Nanobody designs against an IclR family transcriptional regulator from Alphaproteobacteria

Target sequence: MNGPARILAVLQLFETGGPVLTVDSIARGLKLSTSTAYRSVRALVKAGFLDPVAGAGYTLGPAFIRYDRLLRQSDRLSLIADPVMRDLLAVVGERGTIVLCRRFRECVMCVHEVRGREPFAETTYERGVAMPMFVGASSKAVLAFLPDRLLKAAYLANEAEIRATGPGTWEAFKAQMREIRRVGYAITDSEVAQGRIGLAAPIFRNGQAIAGISLVVTSSVLGRTRIEAFVPDLRRSAELITQRISRDSITTPR

Starting nanobody (VHH): DVQLVESGGGLVQAGGSLGLSCAASGTSGFILKHGWYRQAPGKQREMVATSYLFGPKLYADSAKGRFTISRDNAKNTVYLQMNSLKPEDTAVYYCNYRSSDDDDEIENYWGQGTQVTVSS

The site spans a helix near the target's N-terminus (L8, Q12), a largely nonpolar strand and loop (A130 to V135), and a helix carrying E161. The nanobody initially meets these mainly through CDR1, CDR2 and framework residues. All structures here are modeled, so every effect on binding is a prediction rather than a measurement.

Numbering is sequential along each chain, with no antibody scheme. Residues belong to the nanobody unless marked as the target's. Each design is compared with the parent, the best design up to that point.

Design 1 makes the swaps F30Y, F54V and L58I. In CDR1, F30 rests on target L8; in CDR2, F54 meets target M109 and L58 lies against target P132, F134 and V135. Relative to the parent, the swaps seem to disfavor complex formation. The model cannot place this variant reliably. Three nonpolar contacts are reshaped at once, so none can be singled out.

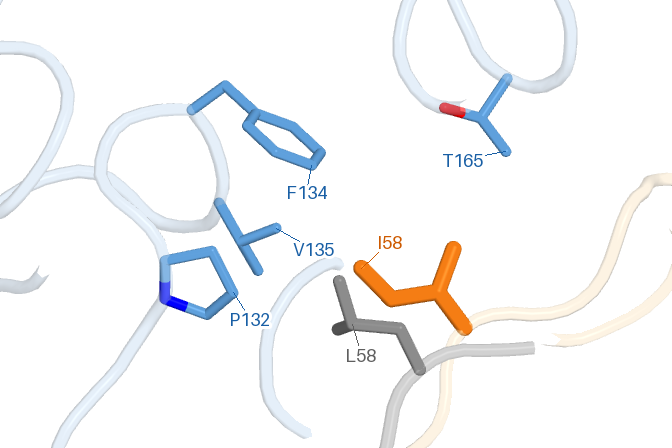
L58I near target P132, F134, V135 and T165, with the old side chain gray, the new one orange and target residues blue. Throughout, dashed lines are the polar contacts of just the one model drawn; the text goes by what most predictions agree on, which may be fewer bonds.

Design 2 carries I31V in CDR1 and E105N in CDR3. I31 hydrogen-bonds to target Q12 through its backbone, and E105 has no lasting contact. The pair likely leaves complex formation about unchanged, and the parent stays. V31 only grazes target Q12 and N105 stays free, suggesting that a slightly smaller nonpolar residue is tolerated at 31.

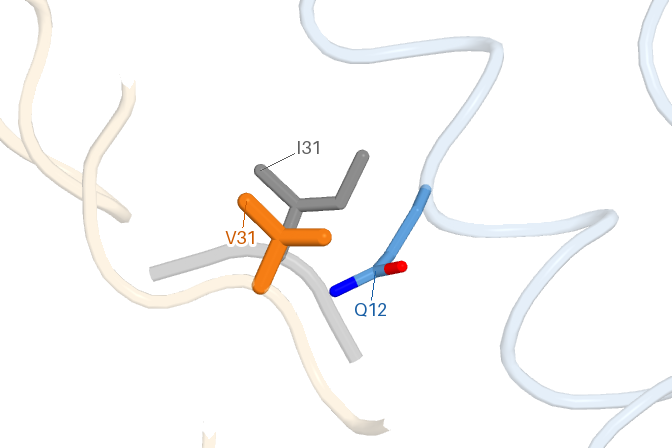
I31V beside target Q12.

Design 3 combines Y52L and Y59G in CDR2. Y52 packs against target P132, F134 and E161 and hydrogen-bonds to target N158, while Y59 brushes target T165. The computed outcome is strongly negative for binding, and no dependable pose emerges. Leucine lacks the broad ring and hydroxyl of Y52, and glycine at 59 may loosen the strand.

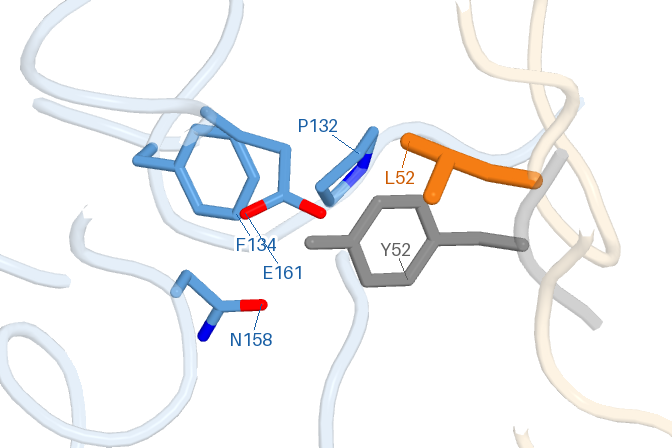
Y52L among target P132, F134, N158 and E161.

Design 4 pairs L32I with Y52R. L32, in CDR1, just reaches target E106, and Y52 sits against target P132, F134 and E161. The variant shows reduced predicted binding, and its placement is uncertain. Arginine could in principle pair with target E161, but a flexible, charged chain is probably a poor substitute for a ring on the proline and phenylalanine.

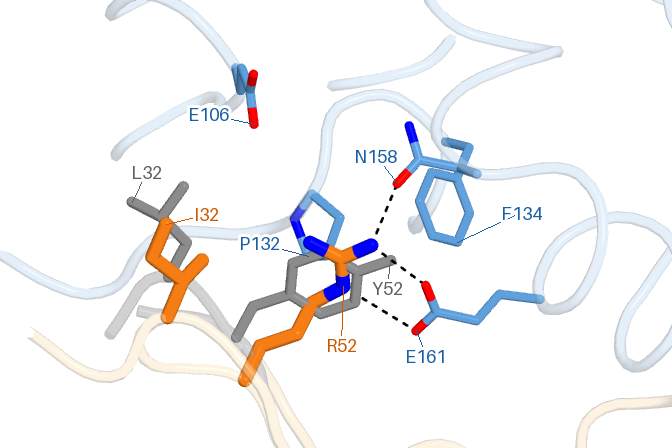
Y52R and L32I with target E106, P132, F134, N158 and E161.

Design 5 introduces I31E, H34L and R98E. I31 has its backbone bond to target Q12, H34 in CDR1 skims target T16, and R98 in CDR3 forms a salt bridge with target E106. As a result of the swaps, predicted affinity falls sharply. The model finds no firm arrangement. Reversing the charge at 98 plausibly turns attraction into repulsion, though the other swaps may contribute.

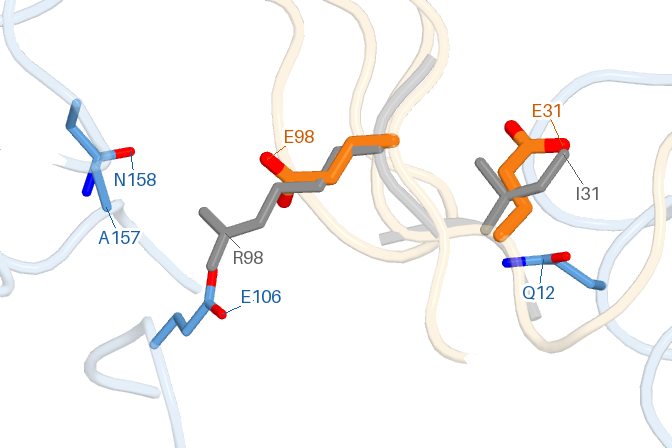
R98E and I31E, laid onto the parent's pose, near target Q12, E106, A157 and N158.

Design 6 has F30Y and G55L. F30 rests on target L8, and G55 in CDR2 lightly touches target A130. Against the parent, the pair seems to disfavor complex formation strongly, with no trustworthy pose. A hydroxyl may sit poorly beside the target leucine, or the turn at 55 may need glycine's flexibility.

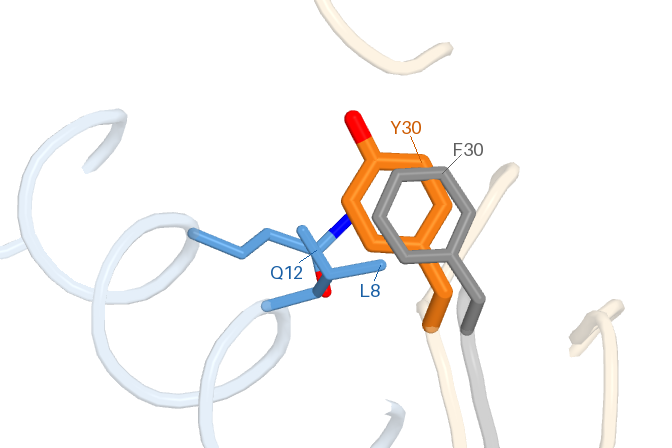
F30Y beside target L8 and Q12.

Design 7 makes F30D and D102T. F30 covers target L8, while D102 in CDR3 packs against and hydrogen-bonds to target N2. These swaps likely disfavor complex formation. The docking is unresolved, but aspartate is a poor chemical match for leucine, and threonine gives up the carboxylate that met target N2.

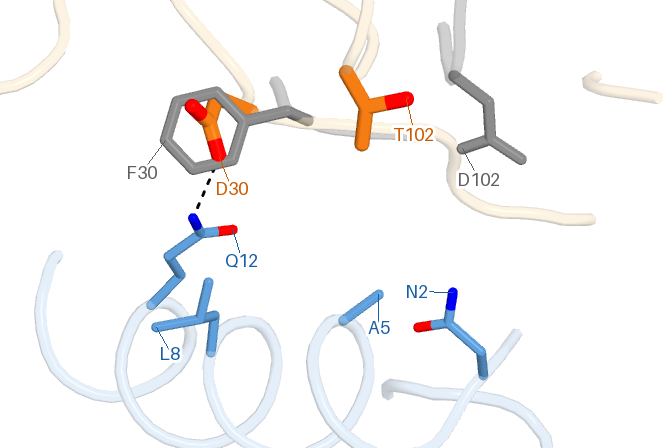
F30D and D102T near target N2, A5, L8 and Q12.

Design 8 combines Y52W and P56S in CDR2. Y52 lies on target P132, F134 and E161 and bonds to target N158; P56 rests on target M131. The computed outcome is strongly positive for binding, and this becomes the parent. W52 keeps the packing without the bond to target N158. S56 stays on target M131 and adds a hydrogen bond to the backbone of target A130. F54 also reaches target A130 and L58 gains target E161 and T165, while T50 leaves target E161. A broader ring and a more pliable loop may seat CDR2 better, though their shares cannot be separated.

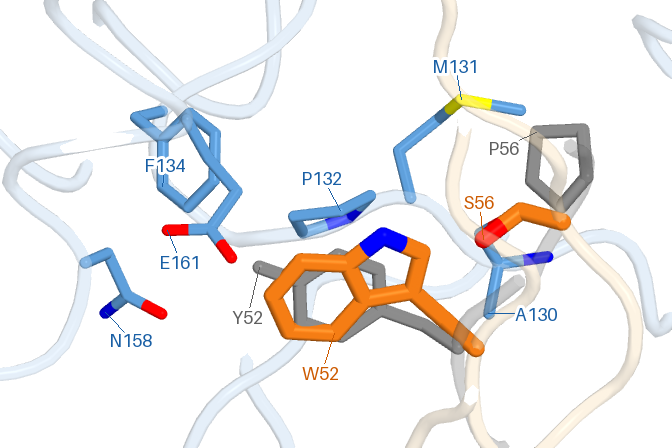
Y52W and P56S with target A130, M131, P132, F134, N158 and E161.

Design 9 carries G55Y and S56N. G55 grazes target E15, and S56 bonds to the target A130 backbone and touches target M131. The variant shows weaker predicted binding. Y55 lands on target A130, M131 and P132, but N56 has no stable contact, W52 loses target P132 and F134, and F54 loses target A130. The new ring appears to displace its neighbors from the patch.

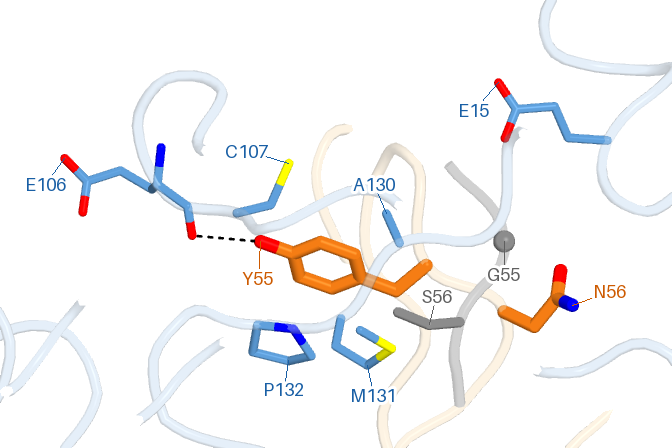
G55Y and S56N near target E15, A130, M131 and P132.

Design 10 introduces L53Y, S56F and S100I. L53 in CDR2 brushes target Q12, S56 meets target A130 and M131, and S100 in CDR3 holds no contact. With these swaps, predicted affinity increases, and all three pass into the new parent. Y53 packs against and hydrogen-bonds to target E106, F56 spreads over target M131, P132, V135 and V192, and I100 remains free. F54 trades target M109 for M131 and P132, and D102 gains target M1, while L58 leaves target V135 and Q44 loses its bond to target R163. Wider nonpolar coverage and the new tyrosine bond probably outweigh the losses.

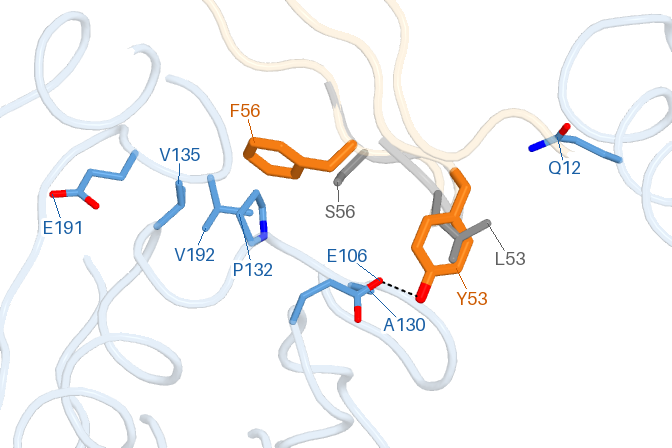
S56F and L53Y with target Q12, E106, A130, P132, V135 and V192.

Design 11 has G29H, F56M and L58K. G29 in CDR1 skims target M1, A9 and Q12, F56 covers the patch around target P132, and L58 lies on target F134, E161 and T165. Relative to the parent, the set seems to disfavor complex formation heavily. No convincing pose is found. Removing a ring and placing a charge beside target F134 could both hurt, as could added bulk at 29.

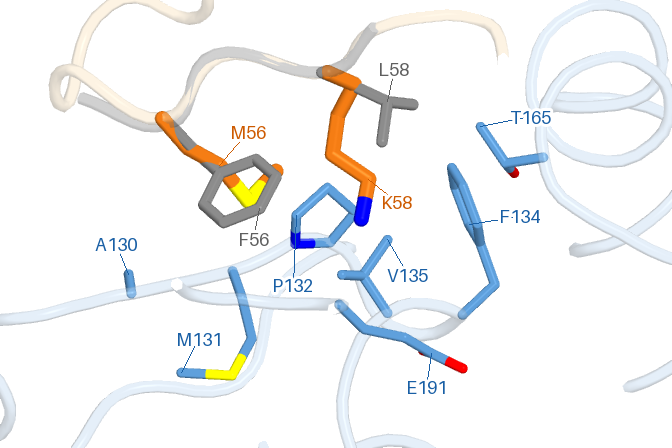
F56M and L58K, laid onto the parent's pose, near target M131, P132, F134, V135 and T165.

Design 12 pairs K33N with D102H. K33 in CDR1 forms a salt bridge with target E161, and D102 hydrogen-bonds to target M1 and N2. The pair likely disfavors complex formation. Neither new residue keeps a contact, F30 leaves target L8, and framework K64 loses its bond to the target S190 backbone. R98 now pairs with target E161 and R71 meets target T16, apparently too little to replace the lost polar anchors.

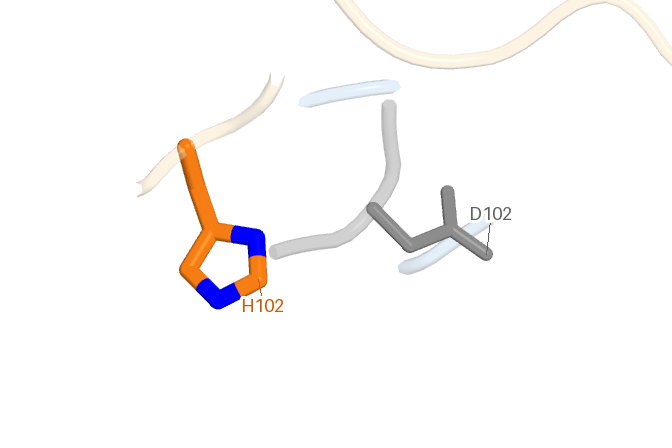
D102H, with the parent laid onto the new pose and no target residue near enough to draw.

Design 13 combines G29I, F54K and F56V. G29 lies lightly against target M1, A9 and Q12, F54 packs against target C107 and A130 to P132, and F56 covers target M131, P132, V135 and V192. The computed outcome is strongly negative for binding. I29 rests on target M1 and A9 and K54 forms a salt bridge with target E15, but V56 keeps only target M131. Y53 and L58 also lose packing. The added contacts evidently do not compensate for stripping two rings from the nonpolar patch.

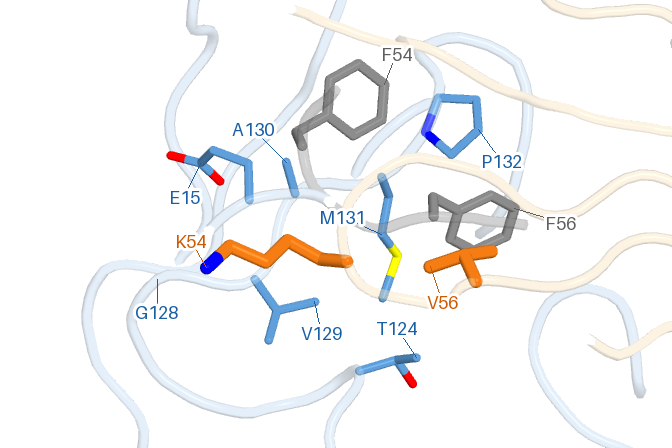
F56V and F54K near target E15, A130, M131 and P132.

Design 14 makes S28F and W52N. S28 in CDR1 has no regular partner, and W52 sits on target P132 and F134. The variant shows much weaker predicted binding. F28 hardly reaches target M1, and N52 only grazes target C107, A130 and P132. Y53 stops packing on target E106, and F54 slips from target M131 and P132 to M109. This suggests that the large ring at 52 also positions its neighbors.

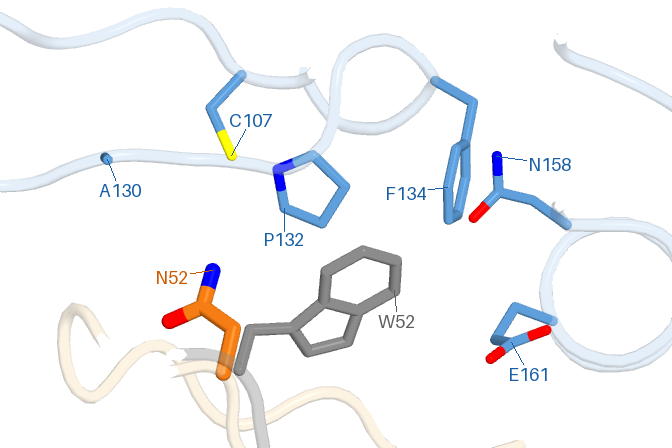
W52N among target C107, A130, P132, F134, N158 and E161.

Design 15 carries W52Y, F54G and D102E. W52 and F54 share the patch around target P132, and D102 holds target M1 and N2. As a result of the swaps, predicted affinity drops steeply. Y52 keeps target P132 but not F134, G54 offers only a backbone bond to target E15, and E102 bonds to target N2 alone. Y53 shifts its packing from target E106 to E15. Lost aromatic surface is the likeliest cause.

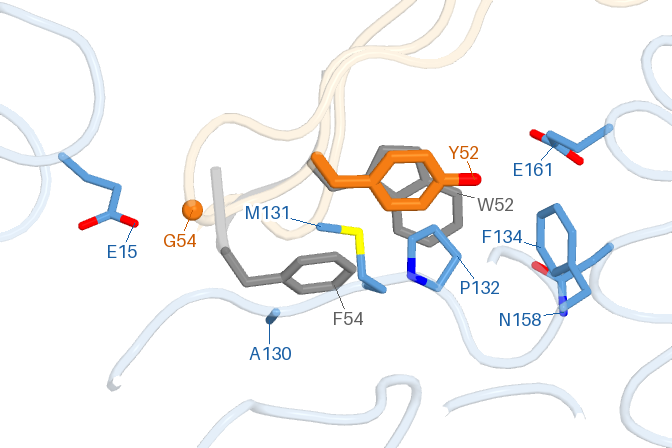
W52Y and F54G near target E15, A130, M131, P132 and F134.

Design 16 has I31H and F56W. I31 bonds through its backbone to target Q12, and F56 covers target M131, P132, V135 and V192. Compared with the parent, the pair seems to disfavor complex formation. Both new residues keep those contacts, and the only loss is the bond from K64 to the target S190 backbone. The contacts do not clearly explain the decline.

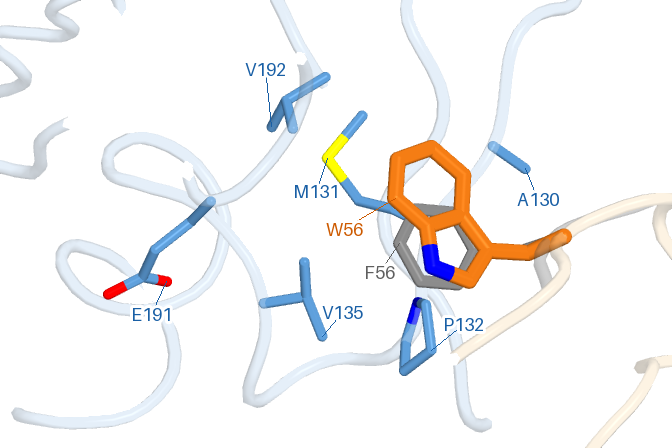
F56W with target M131, P132, V135 and V192.

The best overall is design 10, which differs from the start by Y52W, L53Y, P56F and S100I. It is predicted to bind far better than the start, with a confidently modeled interface.

Final sequence: DVQLVESGGGLVQAGGSLGLSCAASGTSGFILKHGWYRQAPGKQREMVATSWYFGFKLYADSAKGRFTISRDNAKNTVYLQMNSLKPEDTAVYYCNYRSIDDDDEIENYWGQGTQVTVSS

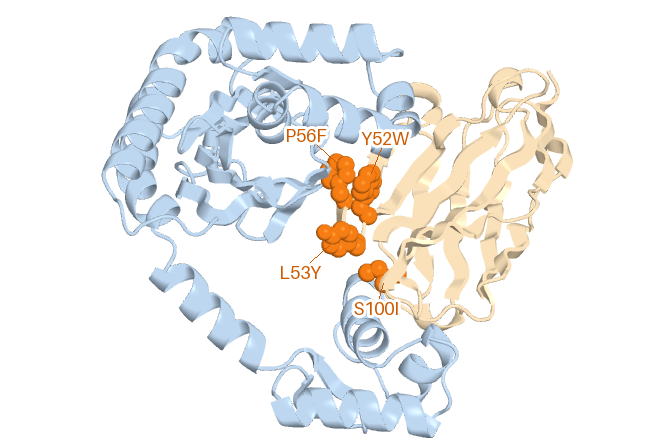
The final complex, with the target pale blue, the nanobody pale orange and the side chains that differ from the start as orange spheres.

The predictions favor an aromatic CDR2 spread across the target's nonpolar patch around M131, P132, F134 and V135. That means tryptophan at 52 and phenylalanine at 54 and 56, flanked by leucine at 58 and a tyrosine at 53 that can hydrogen-bond to target E106. Around this core, they favor keeping F30 on target L8, K33 paired with target E161, and D102 at the target's N-terminus. Framework residues complete the modeled interface, with Y37 and M47 at target E161, D61 at target A164 and T165, K64 at target S190, and N73 at target L13 and T16.

The models argue against small or charged replacements for the CDR2 rings, bulk at glycines 29 and 55, polar groups at 30 and an acid at 98. More size is not always useful, since the design with tryptophan at 56 also scores below its parent. Every design changes several residues together, so these preferences are inferred from combinations, and I100 may simply be a passenger.